# Substitutions in an antibody Fv against a Robinsoniella HPr protein

The target, an HPr family phosphocarrier protein from Robinsoniella: MMMITMYIQLKSIDAIKEFVDVVSEIDGETELISGRYMIDAKSVIDIYSINLSGPVQLNIRMDHEYNLDRLRKFQVYPDDE

The starting antibody Fv: VH: EVQLVESGGGLVQPGGSLRLSCAASGFTSDSSVTHWVRQAPGKGLEWVGLIFLGLGGAIYDPKFQDRATISADNSKNTAYLQMNSLRAEDTAVYYCARHGHHLFGYWGQGTLVTVSS VL: DIQMTQSPSSLSASVGDRVTITCRASRDVGRSLNWYQQKPGKAPKVLIYYASNLYEGVPSRFSGSGSGTDYTLTISSLQPEDFATYYCLQSFRDPFTFGQGTKVEIK

Folding the sequences together gives this model.
Amino acid sequence: MMMITMYIQLKSIDAIKEFVDVVSEIDGETELISGRYMIDAKSVIDIYSINLSGPVQLNIRMDHEYNLDRLRKFQVYPDDE
Amino acid sequence: EVQLVESGGGLVQPGGSLRLSCAASGFTSDSSVTHWVRQAPGKGLEWVGLIFLGLGGAIYDPKFQDRATISADNSKNTAYLQMNSLRAEDTAVYYCARHGHHLFGYWGQGTLVTVSS
Amino acid sequence: DIQMTQSPSSLSASVGDRVTITCRASRDVGRSLNWYQQKPGKAPKVLIYYASNLYEGVPSRFSGSGSGTDYTLTISSLQPEDFATYYCLQSFRDPFTFGQGTKVEIK
């Protein structure tokens, strides 16, 4: 069991749609966290319904390693000091 | 109390246009989209599209995309559906909807559009 | 586009009956499947979201189940106020699509 956490930012409808396509191919649980809301990252309507004006946290729980390179274009690093 | 109220329905001739309004009030939580759903008399529900209230932009069912425009005026808490080139098969009750705690928890009462000669 | 097929299109039942309505998606919808109740002249009302979660205020006689392409709404003991039309909705991908509806009528 692996748990991957990253921050992502989705600034356009096209970015949202591409992101959902990518996460839907991951064999594992995927969650987005925006404030107090936790949603299934594979549910496009739930993503449409959360606040996407800033970065949101993506959690991925999977039982073996997958190639996550397609997620890097969405990834942001809100922490710097 | 959250409330959605549609308006702007009525009788229109084929080829005409209408602009429907969805006035929202009583929101105390963030809602990022408003949806439009319609129902022809005696028929089922059909999703038309949505508008992102914060992000901006709209998504449509492709069969409406060439003649529907969904927009919003956040200063009035109102979303709009503009339909052009209306046909008899566009006769329907048009609803707007938003999330409550979850998907489509709030619906308006609907506004009837009748397309007839 | 994802097609949603409900069965049956209509049914007749008596108060107290167990009612089962099914919804089949043309592809896996990842449990992004929702159920709505609509009475004549009224807007739809949410019953079930994410396949099996009861919306706030919905009586416990309603339940949802299923995964992948096959989903079920069950009313364990039909009440007079449950005579209505029921719709499933896939919310997995736009365009979001409803089933054609199931009318539950008094026998």
């Amino acid at each position: 069991m692996m748990m991957i956490t990253m921050y992502i930012q989705l600034k356009s409808i096209d970015a949202i749609k591409e992101f959902v396509d990518v996460v839907s191919e991951i064999d594992g649980e995927t969650e987005l966290i925006s404030g107090r809301y936790m949603i299934d990252a594979k549910s496009v309507i739930d993503i449409y319904s959360i606040n996407l004006s800033g970065p949101v946290q993506l959690n991925i729980r999977m039982d073996h390693e997958y190639n996550l390179d397609r997620l890097r274009k969405f990834q942001v690093y809100p922490d710097d000091e | 109390e959250v409330q959605l109220v549609e308006s702007g329905g009525g009788l229109v001739q084929p080829g005409g246009s209408l602009r429907l309004s969805c006035a929202a009030s009583g929101f105390t939580s963030d809602s990022s989209v408003t949806h439009w759903v319609r129902q022809a008399p005696g028929k089922g529900l059909e999703w038309v599209g949505l508008i992102f209230l914060g992000l901006g932009g709209a998504i449509y069912d492709p069969k409406f995309q060439d003649r529907a425009t969904i927009s919003a005026d956040n200063s009035k808490n109102t979303a709009y559906l503009q339909m052009n080139s209306l046909r008899a098969e566009d006769t329907a009750v048009y609803y707007c909807a938003r999330h409550g705690h979850h998907l489509f928890g709030y619906w308006g009462q609907g506004t009837l559009v009748t397309v007839s000669s | 586009d994802i097609q949603m097929t409900q069965s049956p299109s209509s049914l007749s039942a008596s108060v107290g009956d167990r009612v089962t309505i099914t919804c089949r998606a043309s592809r896996d919808v990842g449990r992004s499947l929702n159920w709505y109740q609509q009475k004549p002249g009224k807007a739809p009302k949410v019953l079930i979201y994410y396949a099996s979660n009861l919306y706030e205020g919905v009586p416990s006689r309603f339940s949802g189940s299923g995964s992948g392409t096959d989903y079920t709404l069950t009313i364990s003991s039909l009440q007079p106020e449950d005579f209505a039309t029921y719709y499933c909705l896939q919310s997995f991908r736009d365009p979001f699509t409803f089933g054609q509806g199931t009318k539950v009528e008094i026998k």

Binder residues carry H: or L: for the heavy or light chain, and target residues have no prefix. Numbering runs sequentially along each chain.

The site combines hydrophobic helical residues (Ile13, Ile16, Val44, Ile45, Tyr48) with polar ones, including Lys17, Ser24, Asp40, Lys42 and Ser43. All structures and binding outcomes here come from computation, not experiment. Each round modifies the working design, the best so far.

## Round 1: H:p.Val33Trp/H:p.Phe52Ile

Q: What happens with tryptophan in CDR-H1 and isoleucine in CDR-H2?

A: Predicted affinity decreases sharply. Both original residues pack against Tyr48, and H:Phe52 also touches Ile13 and Ile16. The variant has no reliable modelled placement, so neither substitution can be singled out.

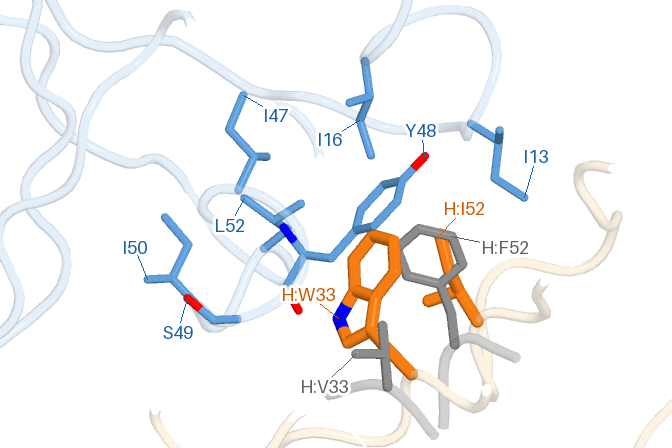
H:p.Val33Trp/H:p.Phe52Ile near Ile13, Ile16 and Tyr48, with old side chains gray, new ones orange and target residues blue. In every panel, a dashed line is a polar contact in that particular model; the discussion ignores those that don't recur across predictions.

## Round 2: H:p.Gly57Glu

Q: How does glutamate fare in CDR-H2?

A: It is expected to reduce affinity. Glycine only grazes Ile13, whereas glutamate packs against it and hydrogen-bonds to its backbone. Placing a charge beside a hydrophobic residue may cost more than these contacts return.

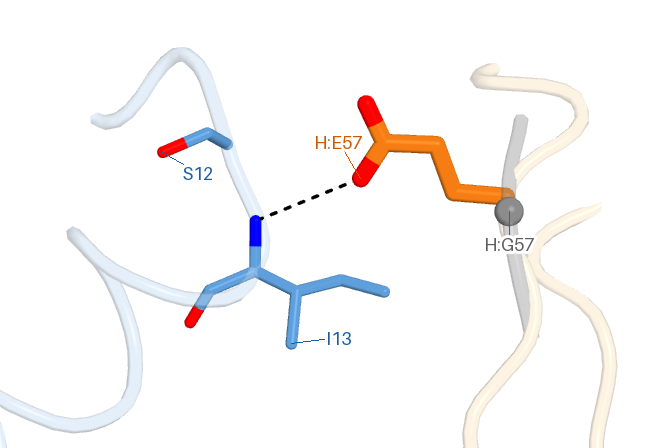
H:p.Gly57Glu beside Ser12 and Ile13.

## Round 3: L:p.Phe96Trp

Q: What does a larger aromatic do in CDR-L3?

A: It brings a large predicted loss. Phenylalanine lies against Val44, Ile45 and Tyr48. With tryptophan the binding mode becomes uncertain, suggesting that the bulkier ring does not fit.

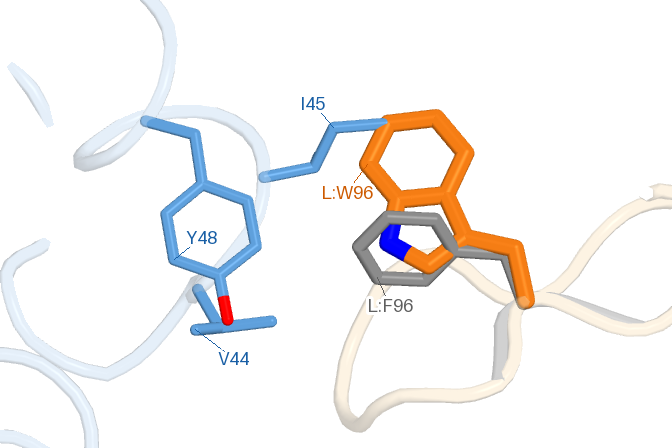
L:p.Phe96Trp overlaid on the earlier pose, with Val44, Ile45 and Tyr48.

## Round 4: L:p.Arg93Lys/L:p.Phe96Leu

Q: How do two conservative CDR-L3 substitutions fare?

A: The variant is a poorer predicted binder. Arginine forms a salt bridge with Asp21 and hydrogen bonds to Ser24 and the Lys42 backbone, while lysine holds no steady contact. Leucine keeps Ile45 but loses Val44 and Tyr48. Either change could be responsible.

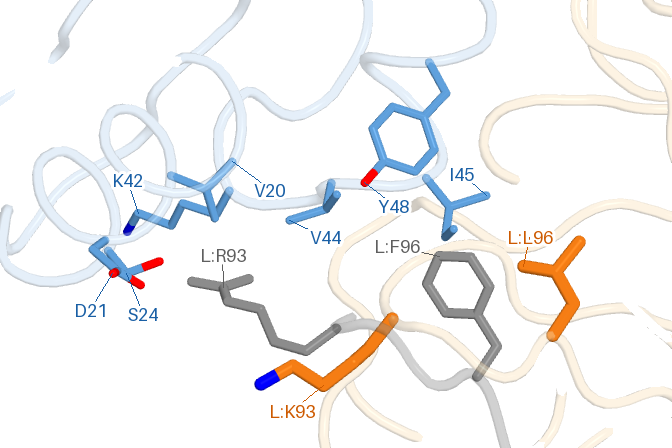
L:p.Arg93Lys/L:p.Phe96Leu with Asp21, Ser24, Lys42, Val44, Ile45 and Tyr48.

## Round 5: H:p.Gly56Phe/L:p.Asp94Leu

Q: What follows from hydrophobic residues in CDR-H2 and CDR-L3?

A: The pair is computed to be strongly unfavorable, with no dependable pose. H:Gly56 just brushes Ile13, while L:Asp94 forms a salt bridge with Lys17 and a hydrogen bond to Tyr48. Leucine can make neither bond, though the phenylalanine's bulk may also matter.

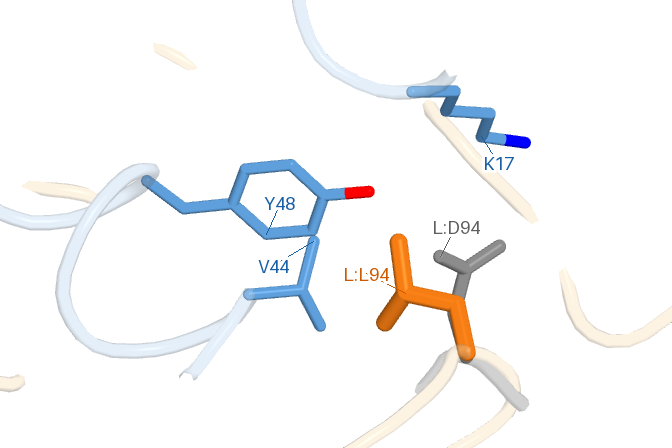
L:p.Asp94Leu overlaid on the earlier pose, with Lys17, Val44 and Tyr48.

## Round 6: H:p.His102Arg/L:p.Gly30Arg

Q: What do arginines do in CDR-H3 and CDR-L1?

A: They give a predicted gain and enter the working design. H:His102 has no stable contact, and L:Gly30 scarcely reaches Asp40. Now H:Arg102 forms a salt bridge with Asp46, and L:Arg30 forms one with Asp40 while packing against the like-charged Lys42. L:Phe92 gains packing on Ser43, and L:Tyr50 loses it on Asp40. Charge pairing probably helps, but this round cannot divide the credit.

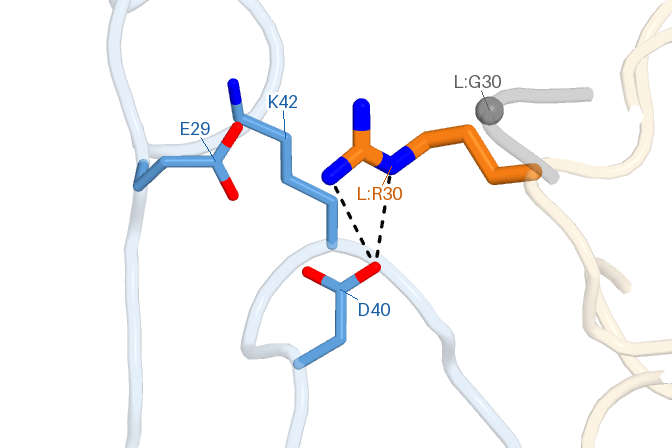
L:p.Gly30Arg near Glu29, Asp40 and Lys42.

## Round 7: L:p.Ser32His

Q: What is the effect of histidine in CDR-L1?

A: Predicted affinity decreases. Serine's hydrogen bond to Ser43 gives way to packing there and a hydrogen bond to Asp40. L:Ser91 also loses its backbone hydrogen bond with Ile45, so the ring may disturb the neighboring loop.

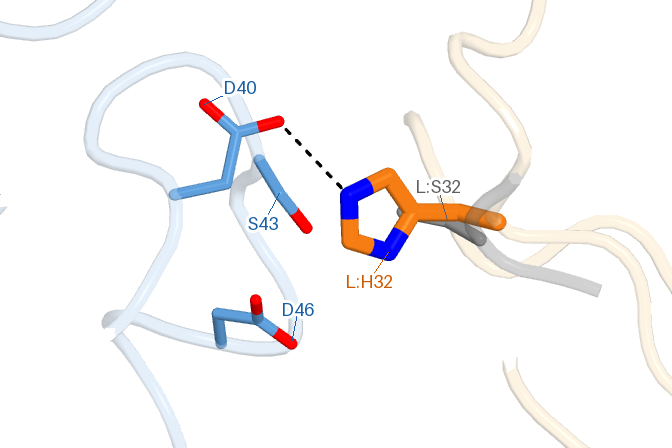
L:p.Ser32His with Asp40, Ser43 and Asp46.

## Round 8: L:p.Ser91Val

Q: How does valine compare with serine in CDR-L3?

A: It is expected to enhance affinity and is carried forward. Both residues pack against Ile45 and share a backbone hydrogen bond with it, but nonpolar valine plausibly suits isoleucine better. H:Arg102 also gains packing on Asp46.

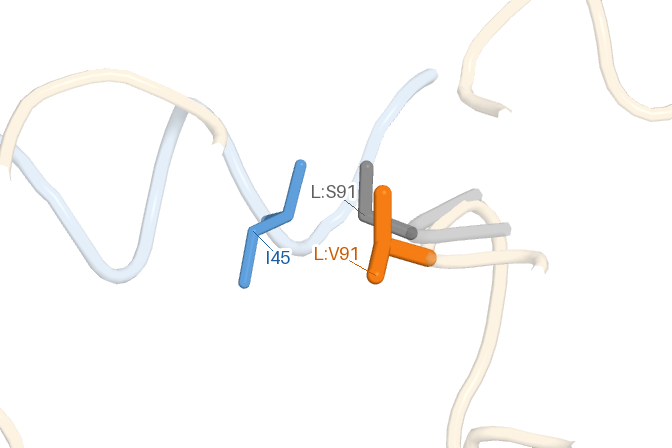
L:p.Ser91Val beside Ile45.

## Round 9: H:p.Ser31Ala/L:p.Asp94Glu

Q: What comes of alanine in CDR-H1 and a longer acid in CDR-L3?

A: The result is a predicted loss. Neither residue at H:31 steadily touches the target. L:Glu94 keeps the Tyr48 hydrogen bond and adds packing there, but drops the Lys17 salt bridge. H:Leu55 leaves Lys11 and Ser12, and H:Ile59 shifts from Tyr48 to Lys17. The longer acid is a plausible cause, though it is not tested alone.

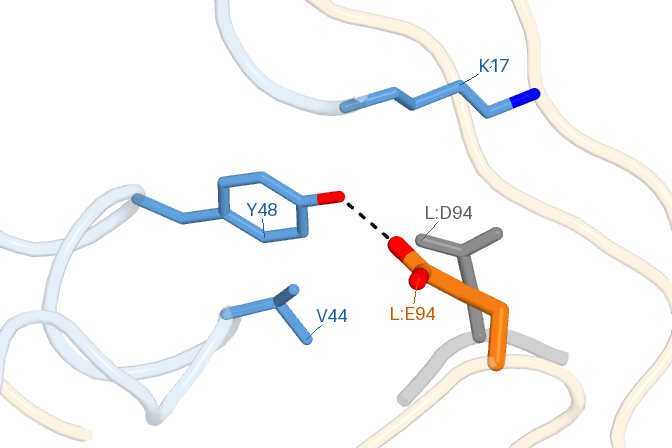
L:p.Asp94Glu with Lys17, Val44 and Tyr48.

## Round 10: H:p.Leu50Phe/L:p.Arg93His

Q: How do rings fare in CDR-H2 and CDR-L3?

A: The variant is a much poorer predicted binder and cannot be placed with confidence. H:Leu50 rests against Tyr48, and L:Arg93 hydrogen-bonds to Ser24 and the Lys42 backbone. Crowding by phenylalanine, histidine's shorter reach, or both could explain it.

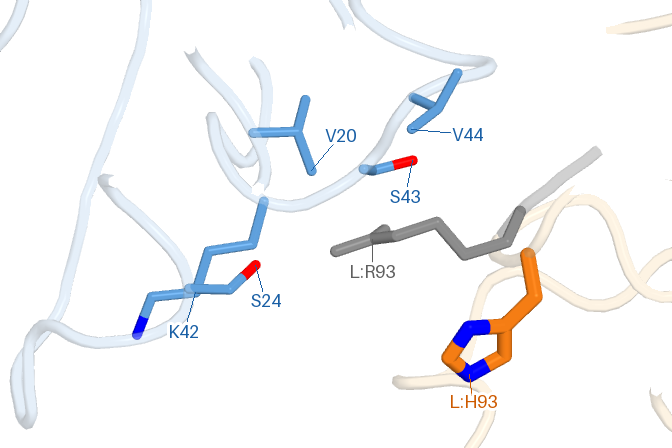
L:p.Arg93His near Ser24, Lys42 and Val44.

## Round 11: L:p.Arg30Asn

Q: What happens with a neutral amide in CDR-L1?

A: It is computed to be unfavorable. Asparagine trades the Asp40 salt bridge for a hydrogen bond and loses the Lys42 packing, while H:Arg102 stops packing on Asp46. Relieving repulsion from Lys42 apparently does not compensate.

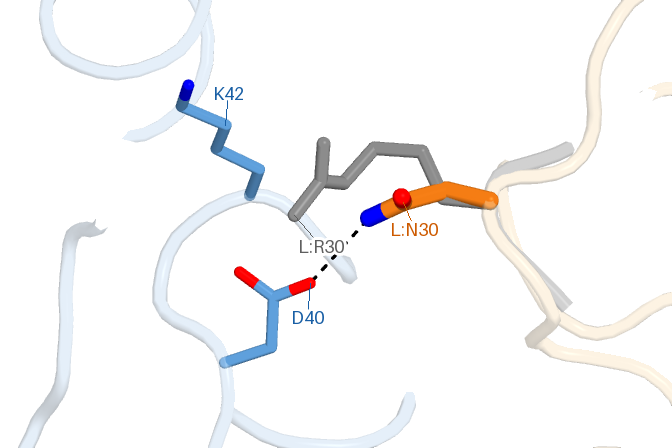
L:p.Arg30Asn with Asp40 and Lys42.

## Round 12: H:p.Ile59Tyr

Q: What does tyrosine do in CDR-H2?

A: Predicted affinity decreases steeply, and no trustworthy pose emerges. Isoleucine packs against Ile13 and Tyr48, where a longer, rigid ring may lack room.

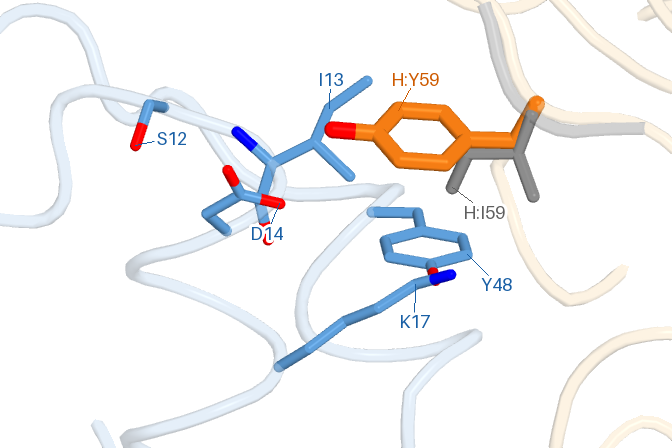
H:p.Ile59Tyr overlaid on the earlier pose, with Ile13, Lys17 and Tyr48.

## Round 13: L:p.Arg30Leu

Q: How does leucine compare with arginine in CDR-L1?

A: It is expected to reduce affinity. Leucine keeps the Lys42 packing but loses Asp40. H:Arg102 loses both its salt bridge and its packing with Asp46, while H:Ser31 gains contact with Asn51. Together with round 11, this suggests that arginine's charge and reach matter at L:30.

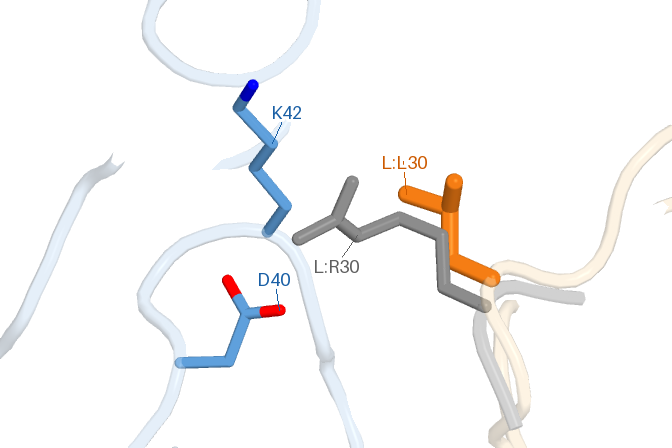
L:p.Arg30Leu with Asp40 and Lys42.

## Round 14: H:p.His99Phe

Q: What follows when phenylalanine replaces histidine in CDR-H3?

A: Predicted affinity increases, and the substitution joins the working design. Histidine packs against Ile45 and Ser49 and hydrogen-bonds to Ser49, whereas phenylalanine only skims both. The contacts do not explain the gain.

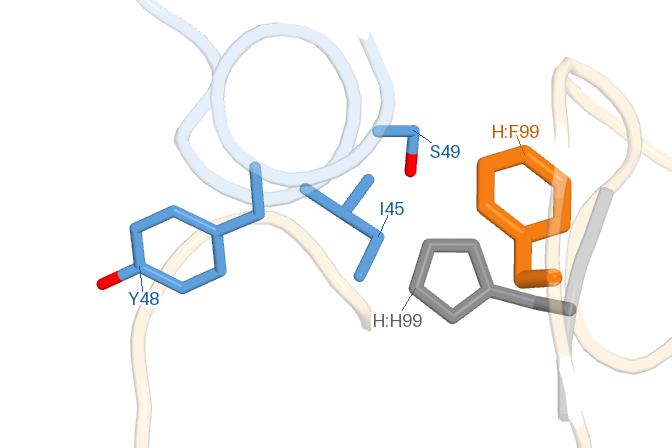
H:p.His99Phe near Ile45, Tyr48 and Ser49.

## Round 15: H:p.Ser31Gln

Q: How does glutamine fare in CDR-H1?

A: It causes a large predicted loss. A faint contact with Asn51 becomes a faint one with Ser49, too little change to account for the result.

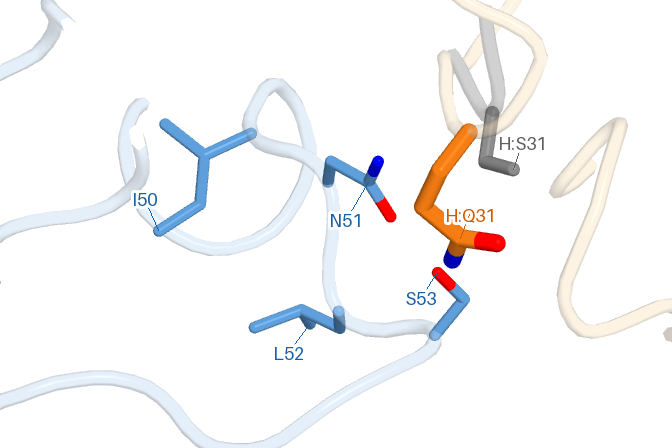
H:p.Ser31Gln near Ile50, Asn51 and Leu52.

## Round 16: H:p.Gly57Glu

Q: What does this CDR-H2 glutamate do in the current working design?

A: It is computed to be strongly unfavorable. As in round 2, it replaces glycine's glancing contact with packing on Ile13 and a hydrogen bond to that residue's backbone. This time H:Leu55 also loses Lys11, hinting that the loop is displaced.

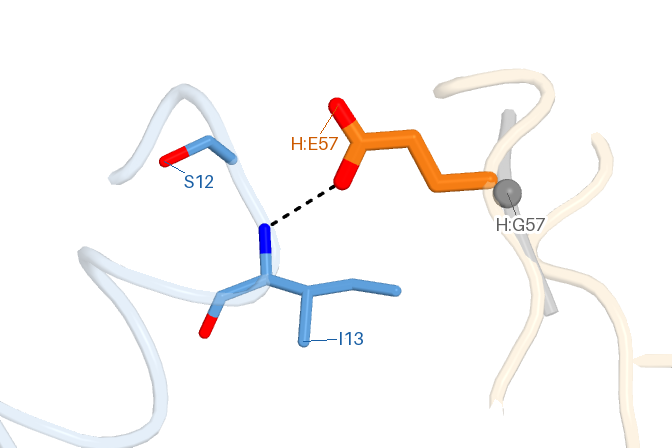
H:p.Gly57Glu beside Ser12 and Ile13.

## The final design

The best design comes from round 14 and carries H:p.His99Phe/H:p.His102Arg/L:p.Gly30Arg/L:p.Ser91Val. It is a far better predicted binder than the start, with a confidently modelled interface.

Its sequence: VH: EVQLVESGGGLVQPGGSLRLSCAASGFTSDSSVTHWVRQAPGKGLEWVGLIFLGLGGAIYDPKFQDRATISADNSKNTAYLQMNSLRAEDTAVYYCARFGHRLFGYWGQGTLVTVSS VL: DIQMTQSPSSLSASVGDRVTITCRASRDVRRSLNWYQQKPGKAPKVLIYYASNLYEGVPSRFSGSGSGTDYTLTISSLQPEDFATYYCLQVFRDPFTFGQGTKVEIK

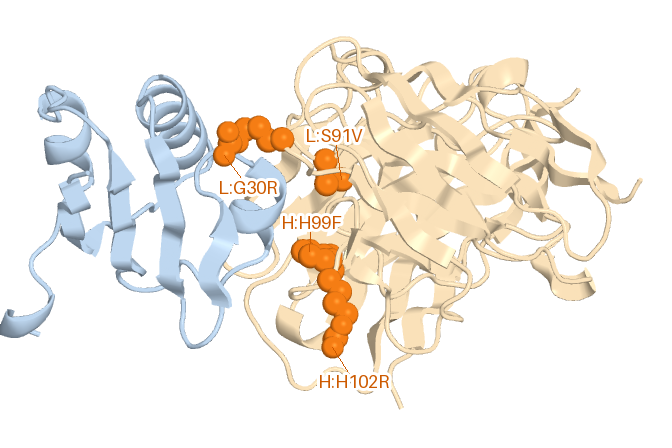
The final complex, with the target pale blue, the binder pale orange and side chains that differ from the start as orange spheres.

## What this target wants

The predictions favor a closely fitted hydrophobic core. H:Val33, H:Leu50, H:Phe52, H:Ile59 and L:Phe96 surround Tyr48 and between them cover Ile13, Ile16, Val44 and Ile45. A small nonpolar valine at L:91 suits Ile45.

Around that core, they favor polar side chains of the right length: L:Arg30 for Asp40, L:Ser32 for Ser43, L:Arg93 for Ser24 and the Lys42 backbone, and L:Asp94 for Lys17 and Tyr48. The evidence for L:93 and L:94 comes only from paired substitutions. H:Phe99 is favored without a clear structural reason. H:Arg102 is never tested alone, and its Asp46 salt bridge is not among the final model's steady contacts.

The predictions argue against larger aromatics at H:59 and L:96, glutamate at H:57, glutamine at H:31, histidine at L:32, and asparagine or leucine at L:30. Added contacts alone do not ensure a predicted gain, particularly when neighboring ones are lost.